User: The target is the transcriptional regulator TetR C-terminal Proteobacteria type domain-containing protein from Croceicoccus.

Target sequence, possibly a single domain: MYRYLDHRTADLAPAEAFIVAATRKWVGAVSKRKCPADAVASDFLDRGLMAGVGAFHRILTVLNVRARLRFGFAMEGCPLIAEGEALILSLLQERCSRAVTLQCIFGQEHVAEVCSAAIDDFNAALHVAGMPL

Starting binder: NDDDRELKDIYEELRYNMLMDFFSYIWDPYLDFFGDADNDFDNDGYYYLKLSDDSDDAKDEYFDYFVESYEEFEEIEEVFEELMALLA

The two are predicted to dock like this:
């Protein structure tokens, strides 16, 4: 998580940059009471990543509804990585510490397991699409 | 070959349309549960994920609905994965 703080979006690998941009669209849409799937689905389609949009939506929905911690997400076009974006990237890349991190975020094992399964599904979709993290 | 690519494109478009219908199916209830909830938008230029905790029962109910709905949708996604595997 903190390894992305103080970094610029221009320094991200292509898959990381896509995920940050999609996350910002998702969060921005929900914040405006608009369907977040409408905001991101065409970007996923354009990259052959439709197998992953459901999992992506699950990760963010579970965080939005059940997280005990507050995370900040930047507006589209912001050149700096926000803490919520760093969290998403860290959860997708960290295998060994992920379960502990999710338990801290949710405080309930069954919720953490739903999010963890969605992260696994999303990583699988990224791998198939040639966009592994 | 060209026929396999055309079928893959058709299947991906069908998946897109079904997913958009599914998201509409779960988004309207989200607004019913949380549409009046104040999302914390700080003046520091960030959006924050975390719904108000004024309605813990609504959060639990929506979470159960969301998980159950995705389990049903995942059965449909398995059909698409099988179709795509036949084209591979």
């Amino acid at each position: 998580m903190y390894r992305y703080l103080d970094h610029r979006t221009a320094d991200l690998a292509p898959a990381e940059a896509f995920i940050v941009a999609a996350t910002r669209k998702w969060v921005g849409a929900v914040s405006k009471r608009k369907c977040p799937a409408d905001a991101v689905a065409s970007d996923f389609l354009d990259r052959g990543l439709m197998a992953g949009v459901g999992a992506f939506h699950r990760i963010l929905t579970v965080l939005n509804v059940r997280a005990r911690l507050r995370f900040g997400f930047a507006m589209e076009g912001c050149p700096l990585i926000a803490e919520g974006e760093a969290l998403i990237l860290s959860l997708l890349q960290e295998r060994c510490s992920r379960a502990v991190t999710l338990q801290c975020i949710f405080g309930q094992e069954h919720v953490a397991e739903v999010c963890s399964a969605a992260i696994d599904d999303f990583n699988a979709a990224l791998h198939v699409a040639g966009m592994p993290l | 070959n060209d026929d396999d690519r055309e079928l893959k494109d058709i299947y991906e478009e069908l998946r897109y349309n079904m997913l958009m219908d599914f998201f509409s199916y779960i988004w309207d209830p989200y607004l019913d549960f949380f549409g009046d909830a104040d999302n914390d938008f700080d003046n520091d230029g960030y959006y924050y994920l975390k719904l108000s905790d004024d309605s813990d029962d609504a959060k639990d109910e929506y979470f159960d609905y969301f998980v159950e709905s995705y389990e049903e949708f995942e059965e449909i996604e398995e059909v698409f994965e099988e179709l795509m595997a036949l084209l591979a």

Reply: Every structure and outcome here is a prediction model's view of the interface, not a laboratory measurement.

User: The first trial gives the binder valine in place of Leu19, which touches target Met50 from helix 1, and glycine in place of Lys50, a loop residue against target Arg68. How does predicted binding change?

Reply: It improves, and this becomes the baseline. Val19 reaches target Met50 and Val53, while Gly50 forms a backbone hydrogen bond to target Asn64. Glycine's flexibility may allow that approach, though either replacement could be responsible.

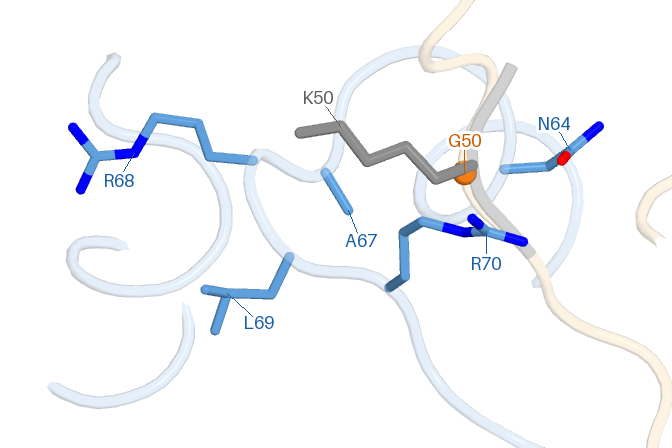
Glycine in place of Lys50 near target Asn64 and Arg68, with the old side chain gray, the new residue orange and target residues blue. Dashes in these pictures mark polar contacts in a single prediction; a bond that most other predictions lack is treated as absent in the text.

User: Next come glutamate in place of Arg15, tyrosine in place of Phe23, phenylalanine in place of Leu49 and methionine in place of Leu51. The originals touch target Met50, Val53, Phe73 and Asn64, respectively. Is predicted affinity intact?

Reply: No, it drops. Phe49 gains contacts, but Glu15 disengages, Tyr23 leaves target Val53, and binder positions 50 and 51 lose their hydrogen bonds to target Asn64. Those losses probably outweigh the added packing.

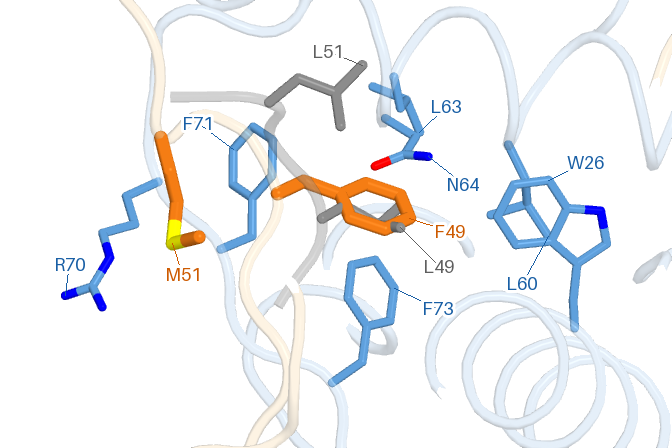
Phenylalanine in place of Leu49 and methionine in place of Leu51, with target Trp26, Asn64 and Phe73.

User: Binder Trp27, in helix 1, covers target Val30 and Arg33 through Pro36; loop residue Asn39 touches target Ser31. Is modelled binding better or worse with threonine in place of Trp27 and aspartate in place of Asn39?

Reply: Far worse than the baseline. Thr27 only grazes the target and Asp39 loses contact. Threonine is probably too small to cover the ring's patch.

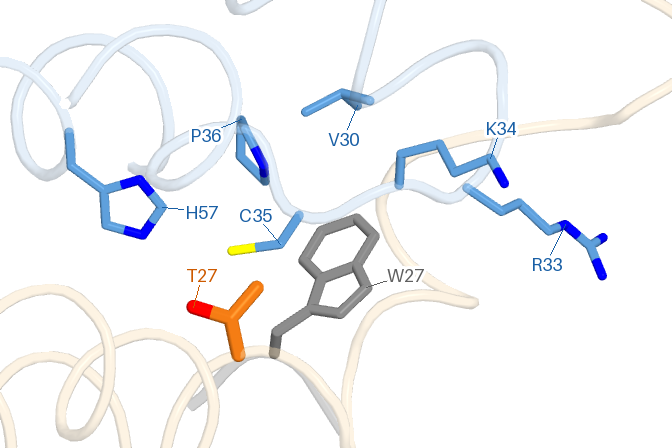
Threonine in place of Trp27, with target Val30 and Arg33 through Pro36.

User: In helix 1, Leu31 touches target Arg33 and Phe34 touches target Val65. Would tyrosine in place of Leu31 and histidine in place of Phe34 strengthen the predicted grip?

Reply: No, it weakens. Tyr31 hydrogen-bonds to target Arg33 and Lys34, but binder Trp27 leaves both, and His34 abandons target Val65. The new bonds seemingly cannot repay the lost packing.

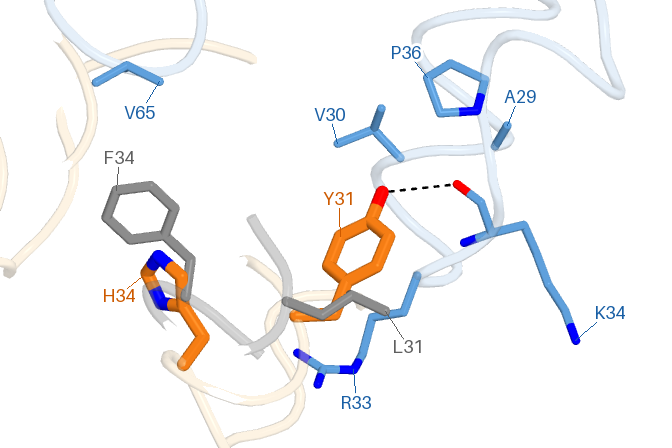
Tyrosine in place of Leu31 and histidine in place of Phe34, with target Arg33, Lys34 and Val65.

User: Strand residue Tyr48 lies along target Arg70 through Gly72. Phe63, in helix 2, meets target Val62, Arg66, Val111 and Val114. Characterise predicted binding with phenylalanine in place of Tyr48 and histidine in place of Phe63.

Reply: It is impaired. Phe48 keeps its contacts, while His63 loses target Val62 and Val114. A smaller, polar ring likely suits those valines poorly.

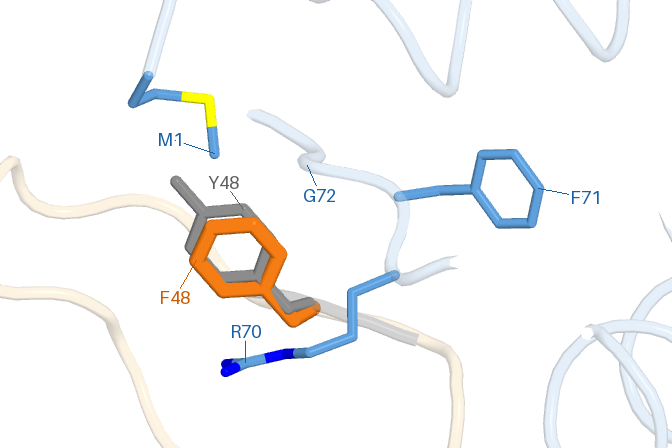
Phenylalanine in place of Tyr48, with target Arg70 through Gly72.

User: Phe23, in helix 1, rests on target Ala37, Val53 and His57. Does predicted affinity survive serine in place of Phe23, plus tryptophan in place of Phe63 at the valine patch?

Reply: No, it falls. Ser23 hardly reaches the target, probably leaving a hydrophobic gap. Trp63 keeps its partners, but binder Phe66 loses target His57 and binder Val67 loses target Val114, suggesting crowding.

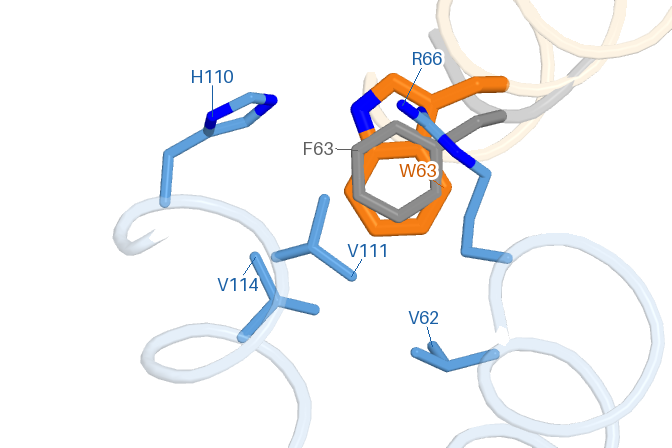
Tryptophan in place of Phe63, with target Val62, Arg66, Val111 and Val114.

User: Consider isoleucine in place of Arg15, serine in place of Ile26, isoleucine in place of Tyr46 and leucine in place of Phe66. The originals touch target Met50, His57 (faintly), Ala82 and Arg58, respectively, among others. How does modelled binding compare?

Reply: It is far worse. Strand residue Ile46 loses target Ala82, and Leu66 in helix 2 retains only target Thr61. Removing the aromatic rings plausibly costs coverage, though neither is isolated.

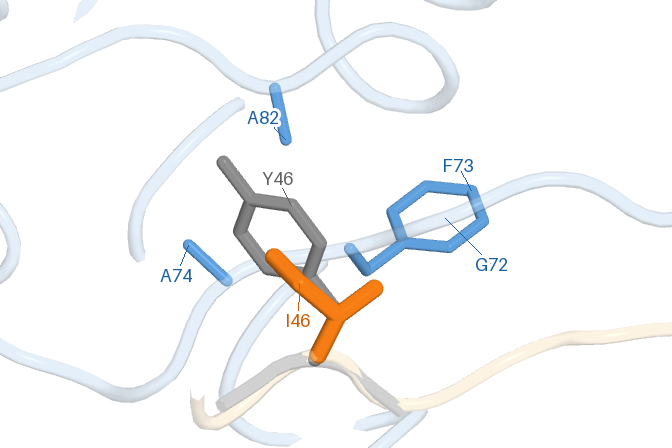
Isoleucine in place of Tyr46, with target Gly72 through Ala74 and Ala82.

User: Tyr16, in helix 1, contacts target Ala41, Leu45 and Met50; Asn39 contacts target Ser31. Would asparagine in place of Tyr16 and isoleucine in place of Asn39 tighten predicted binding?

Reply: No, it loosens. Ile39 adds target Val27, Val30 and Asn64, but Asn16 keeps only target Met50, which binder Arg15 and Val19 both leave. These contacts don't reveal which replacement is responsible.

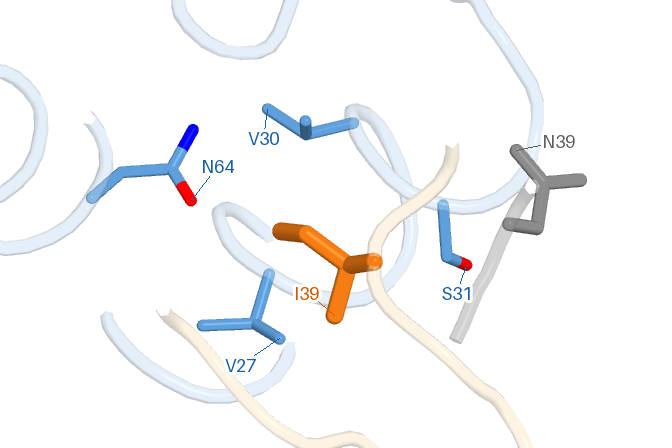
Isoleucine in place of Asn39, with target Val27, Val30, Ser31 and Asn64, the old binder overlaid on the new pose.

User: In the loops, Asn43 has no lasting contact, while Leu51 touches target Asn64 and Val65. What is predicted for glutamate in place of Asn43 and tryptophan in place of Leu51?

Reply: Improved binding, giving a new baseline. Glu43 stays unengaged. Trp51 lies against target Arg68 through Arg70, with backbone hydrogen bonds to target Ala67 and Leu69. Its broad ring suits arginine side chains, making it the likelier contributor.

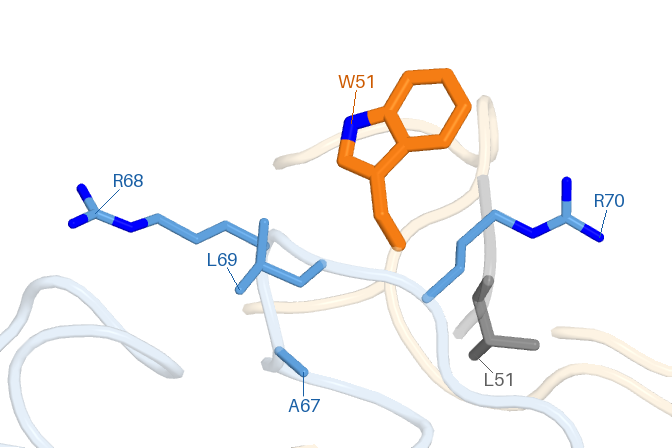
Tryptophan in place of Leu51, with target Ala67 through Arg70, the old binder overlaid on the new pose.

User: On the strand, Tyr47 pairs with target Phe73, and Tyr48 covers target Arg70 through Gly72. Does predicted affinity hold with leucine in place of Tyr47 and proline in place of Tyr48?

Reply: No, it drops sharply. Leu47 preserves the pairing, but Pro48 only brushes the target. Proline's constrained backbone probably fits this strand badly.

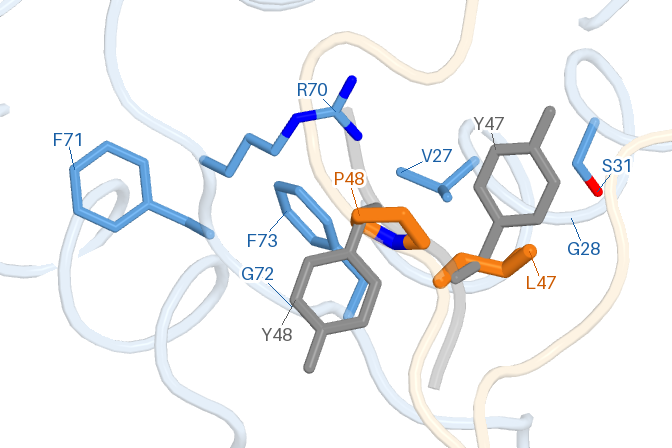
Leucine in place of Tyr47 and proline in place of Tyr48, with target Val27, Ser31 and Arg70 through Phe73.

User: Take alanine in place of Tyr16, threonine in place of Tyr46, and phenylalanine in place of both Tyr48 and Tyr62. These tyrosines touch target Leu45, Ala82, Arg70 and Val65, respectively. Is the prediction better or worse?

Reply: Far worse, with no reliable placement of the binder. Losing two rings may matter, but there are no dependable contacts to explain the result.

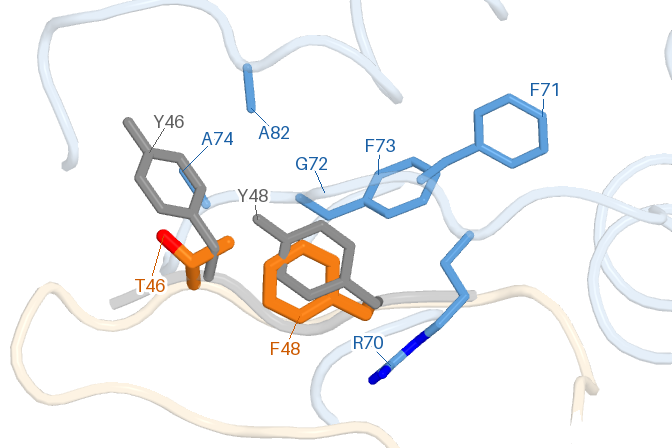
Phenylalanine in place of Tyr48 and threonine in place of Tyr46, with target Arg70 through Ala74 and Ala82.

User: Glu13, Gly50 and Glu81 skim target Leu45, Asn64 and Ala51, respectively; Glu74 salt-bridges target Arg58. Would methionine in place of Glu13, tyrosine in place of Gly50, aspartate in place of Glu74 and isoleucine in place of Glu81 strengthen the modelled grip?

Reply: No, it weakens greatly. Met13 settles on target Leu45, Asp74 keeps the bridge and Ile81 makes no contact. Tyr50 loses its light contacts with target Ala67, Leu69 and Arg70, suggesting this loop accommodates bulk poorly there.

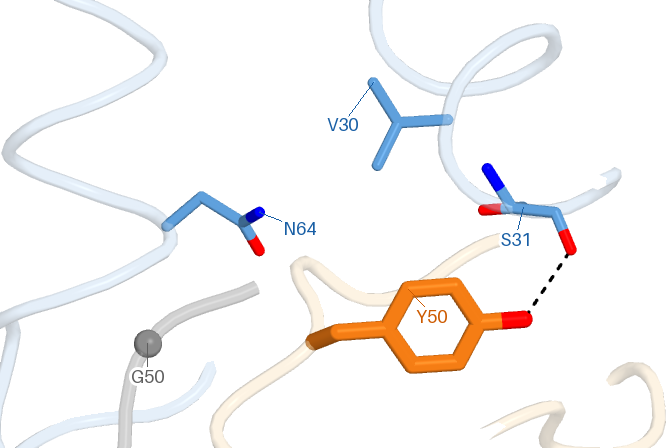
Tyrosine in place of Gly50, with target Val30, Ser31 and Asn64, the old binder overlaid on the new pose.

User: Loop residue Phe41 touches target Ser31 and Met75, and Tyr47 touches target Val27 and Ser31. Characterise predicted binding with leucine in place of Phe41, lysine in place of Tyr47, and alanine in place of both peripheral Glu13 and Glu81.

Reply: It is impaired. Leu41 and both alanines make no lasting contact. Lys47 keeps the strand pairing but loses target Val27, suggesting that side-chain packing matters alongside backbone bonds.

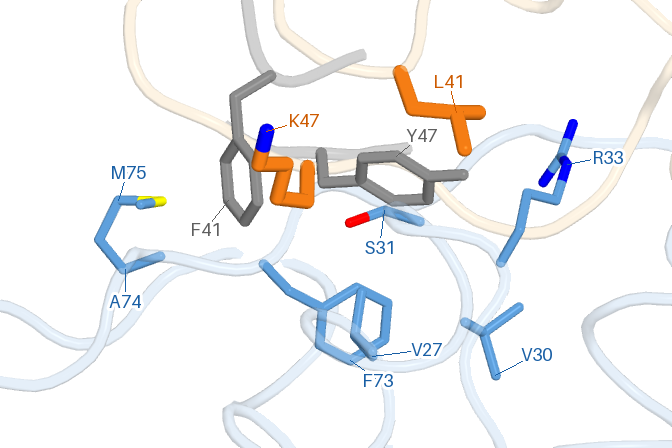
Lysine in place of Tyr47 and leucine in place of Phe41, with target Val27, Ser31, Phe73 and Met75.

User: Now threonine in place of Trp27, tyrosine in place of Gly35, histidine in place of Trp51 and tryptophan in place of Glu81. The originals touch target Pro36, Arg33, Arg68 and, faintly, Ala51, respectively. Is predicted affinity preserved?

Reply: No, it declines. Thr27 keeps only target Cys35, and His51 loses the backbone bonds. Tyr35 trades a hydrogen bond for packing, and Trp81 finds no partner. Shrinking both interface tryptophans is the likely cost.

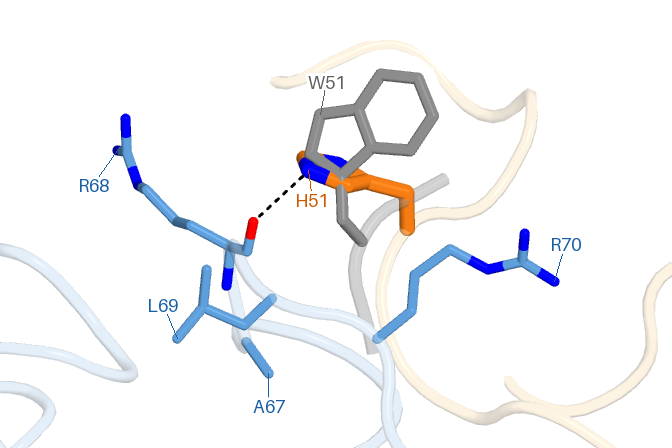
Histidine in place of Trp51, with target Ala67 through Arg70.

User: Phe23 now also touches target Gly54, and Tyr48 still covers target Arg70 through Gly72. How does modelled binding compare with leucine in place of Phe23 and proline in place of Tyr48?

Reply: It is far worse. Leu23 keeps most partners, whereas Pro48 retains only target Arg70 and binder Trp51 loses its backbone bonds. Strand distortion by proline is again the likelier cause.

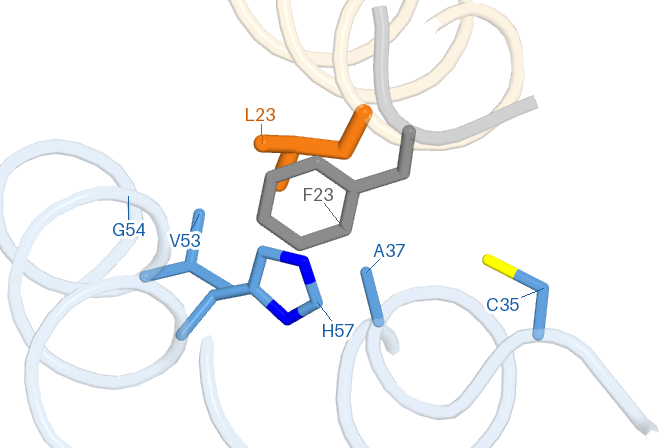
Leucine in place of Phe23, with target Ala37, Val53, Gly54 and His57.

User: Arg15 touches target Met50 and Ala51, and Phe63 occupies the target's valine patch. Would tyrosine in place of Arg15 and tryptophan in place of Phe63 strengthen predicted binding?

Reply: No, it weakens. Tyr15 keeps only target Met50. Trp63 gains no partner, and binder Phe66 again loses target His57, consistent with an oversized ring disturbing helix 2.

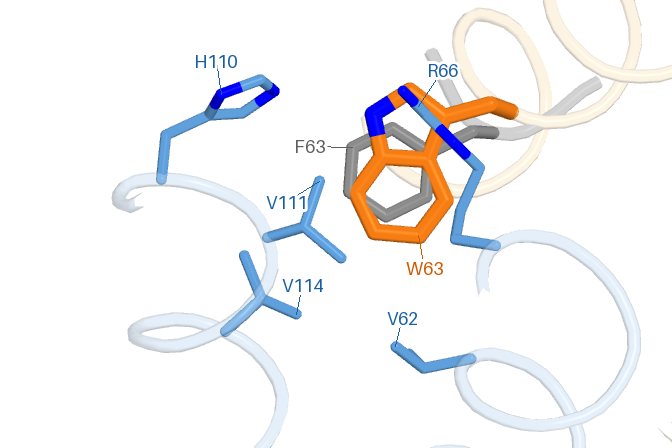
Tryptophan in place of Phe63, with target Val62, Arg66, Val111 and Val114.

User: Phe23 rests by target Val53 and His57, and Gly50 skims the target loop around Leu69. What is predicted for threonine in place of Phe23 and leucine in place of Gly50?

Reply: Severely impaired binding. Thr23 keeps only target Ala37. Leu50 reaches target Val30 and Asn64, while binder Trp51 loses target Arg68 and its bond to Ala67. An underfilled site and a displaced loop may both contribute.

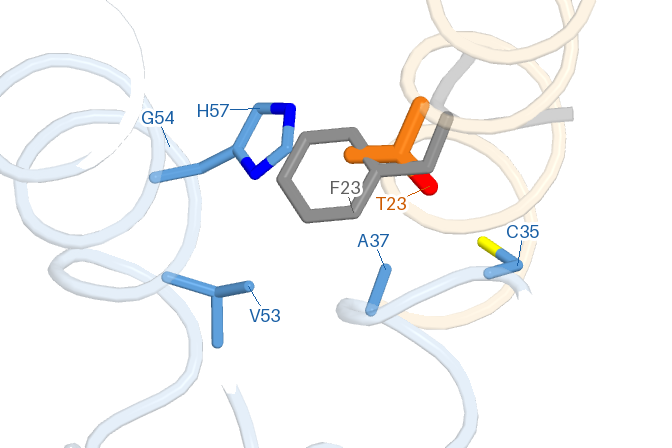
Threonine in place of Phe23, with target Ala37, Val53, Gly54 and His57.

User: Gly45, just before the strand, backbone-bonds with target Met75; Tyr46 touches target Ala74 and Ala82. Does predicted affinity withstand isoleucine in place of Gly45 and lysine in place of Tyr46?

Reply: No, it falls steeply, and no dependable pose emerges. Branching might hinder the strand's entry, and lysine may suit the alanines poorly, but both ideas are conjecture.

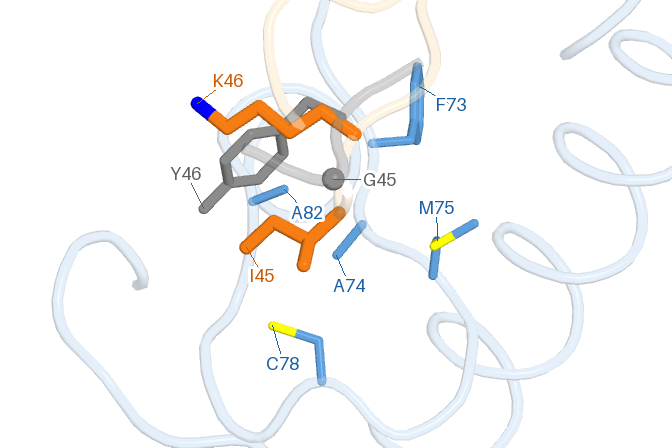
Isoleucine in place of Gly45 and lysine in place of Tyr46, with target Ala74, Met75 and Ala82.

User: Consider asparagine in place of Tyr16, leucine in place of Phe23, arginine in place of Ser24 and phenylalanine in place of Tyr70. Ser24 is unengaged; the others touch target Leu45, His57 and Gly54, respectively. Is modelled binding better or worse?

Reply: Better, so these carry forward. Arg24 salt-bridges target Asp38, plausibly driving the gain. Leu23 keeps all its partners, Asn16 retains target Met50, and Phe70 still touches target Gly54 and Arg58 without tyrosine's hydrogen bond. Asn16 and Leu23 also appear in weaker variants, so their context evidently matters.

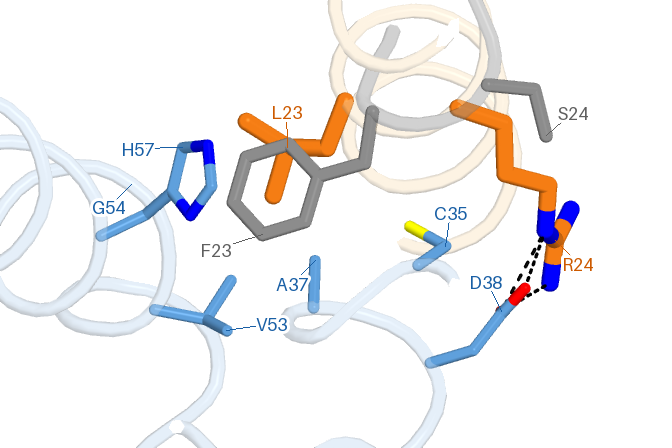
Leucine in place of Phe23 and arginine in place of Ser24, with target Ala37, Asp38, Val53 and His57.

User: Which design is best overall, and what does this target want?

Reply: That latest baseline is best, with a confidently modelled interface and far better predicted binding than the start.

Its sequence: NDDDRELKDIYEELRNNMVMDFLRYIWDPYLDFFGDADNDFDEDGYYYLGWSDDSDDAKDEYFDYFVESFEEFEEIEEVFEELMALLA

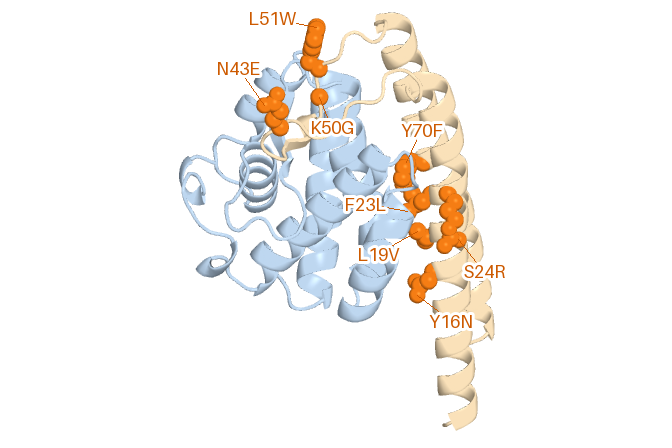
The whole final complex, target pale blue and binder pale orange, with side chains that differ from the start as orange spheres.

The predictions favor a binder strand paired with target Phe71 and Phe73, carrying tyrosines at 46 through 48 and Leu49. Glycines flank it at 45 and 50, and Trp51 lies against the target's arginine-bearing loop.

In binder helix 1, they favor leucine or phenylalanine at 23, Arg24 opposite target Asp38, Trp27 across target Arg33 through Pro36, and Phe34 on target Val65. In helix 2, they favor Phe63 on the target's valines, with Phe66 and Phe70 near target Arg58.

Because the replacements come in groups, individual preferences remain inferences. The predictions disfavor proline at binder position 48, bulk at 45 or 50, small polar residues at 23 or 27, and histidine or tryptophan at 63.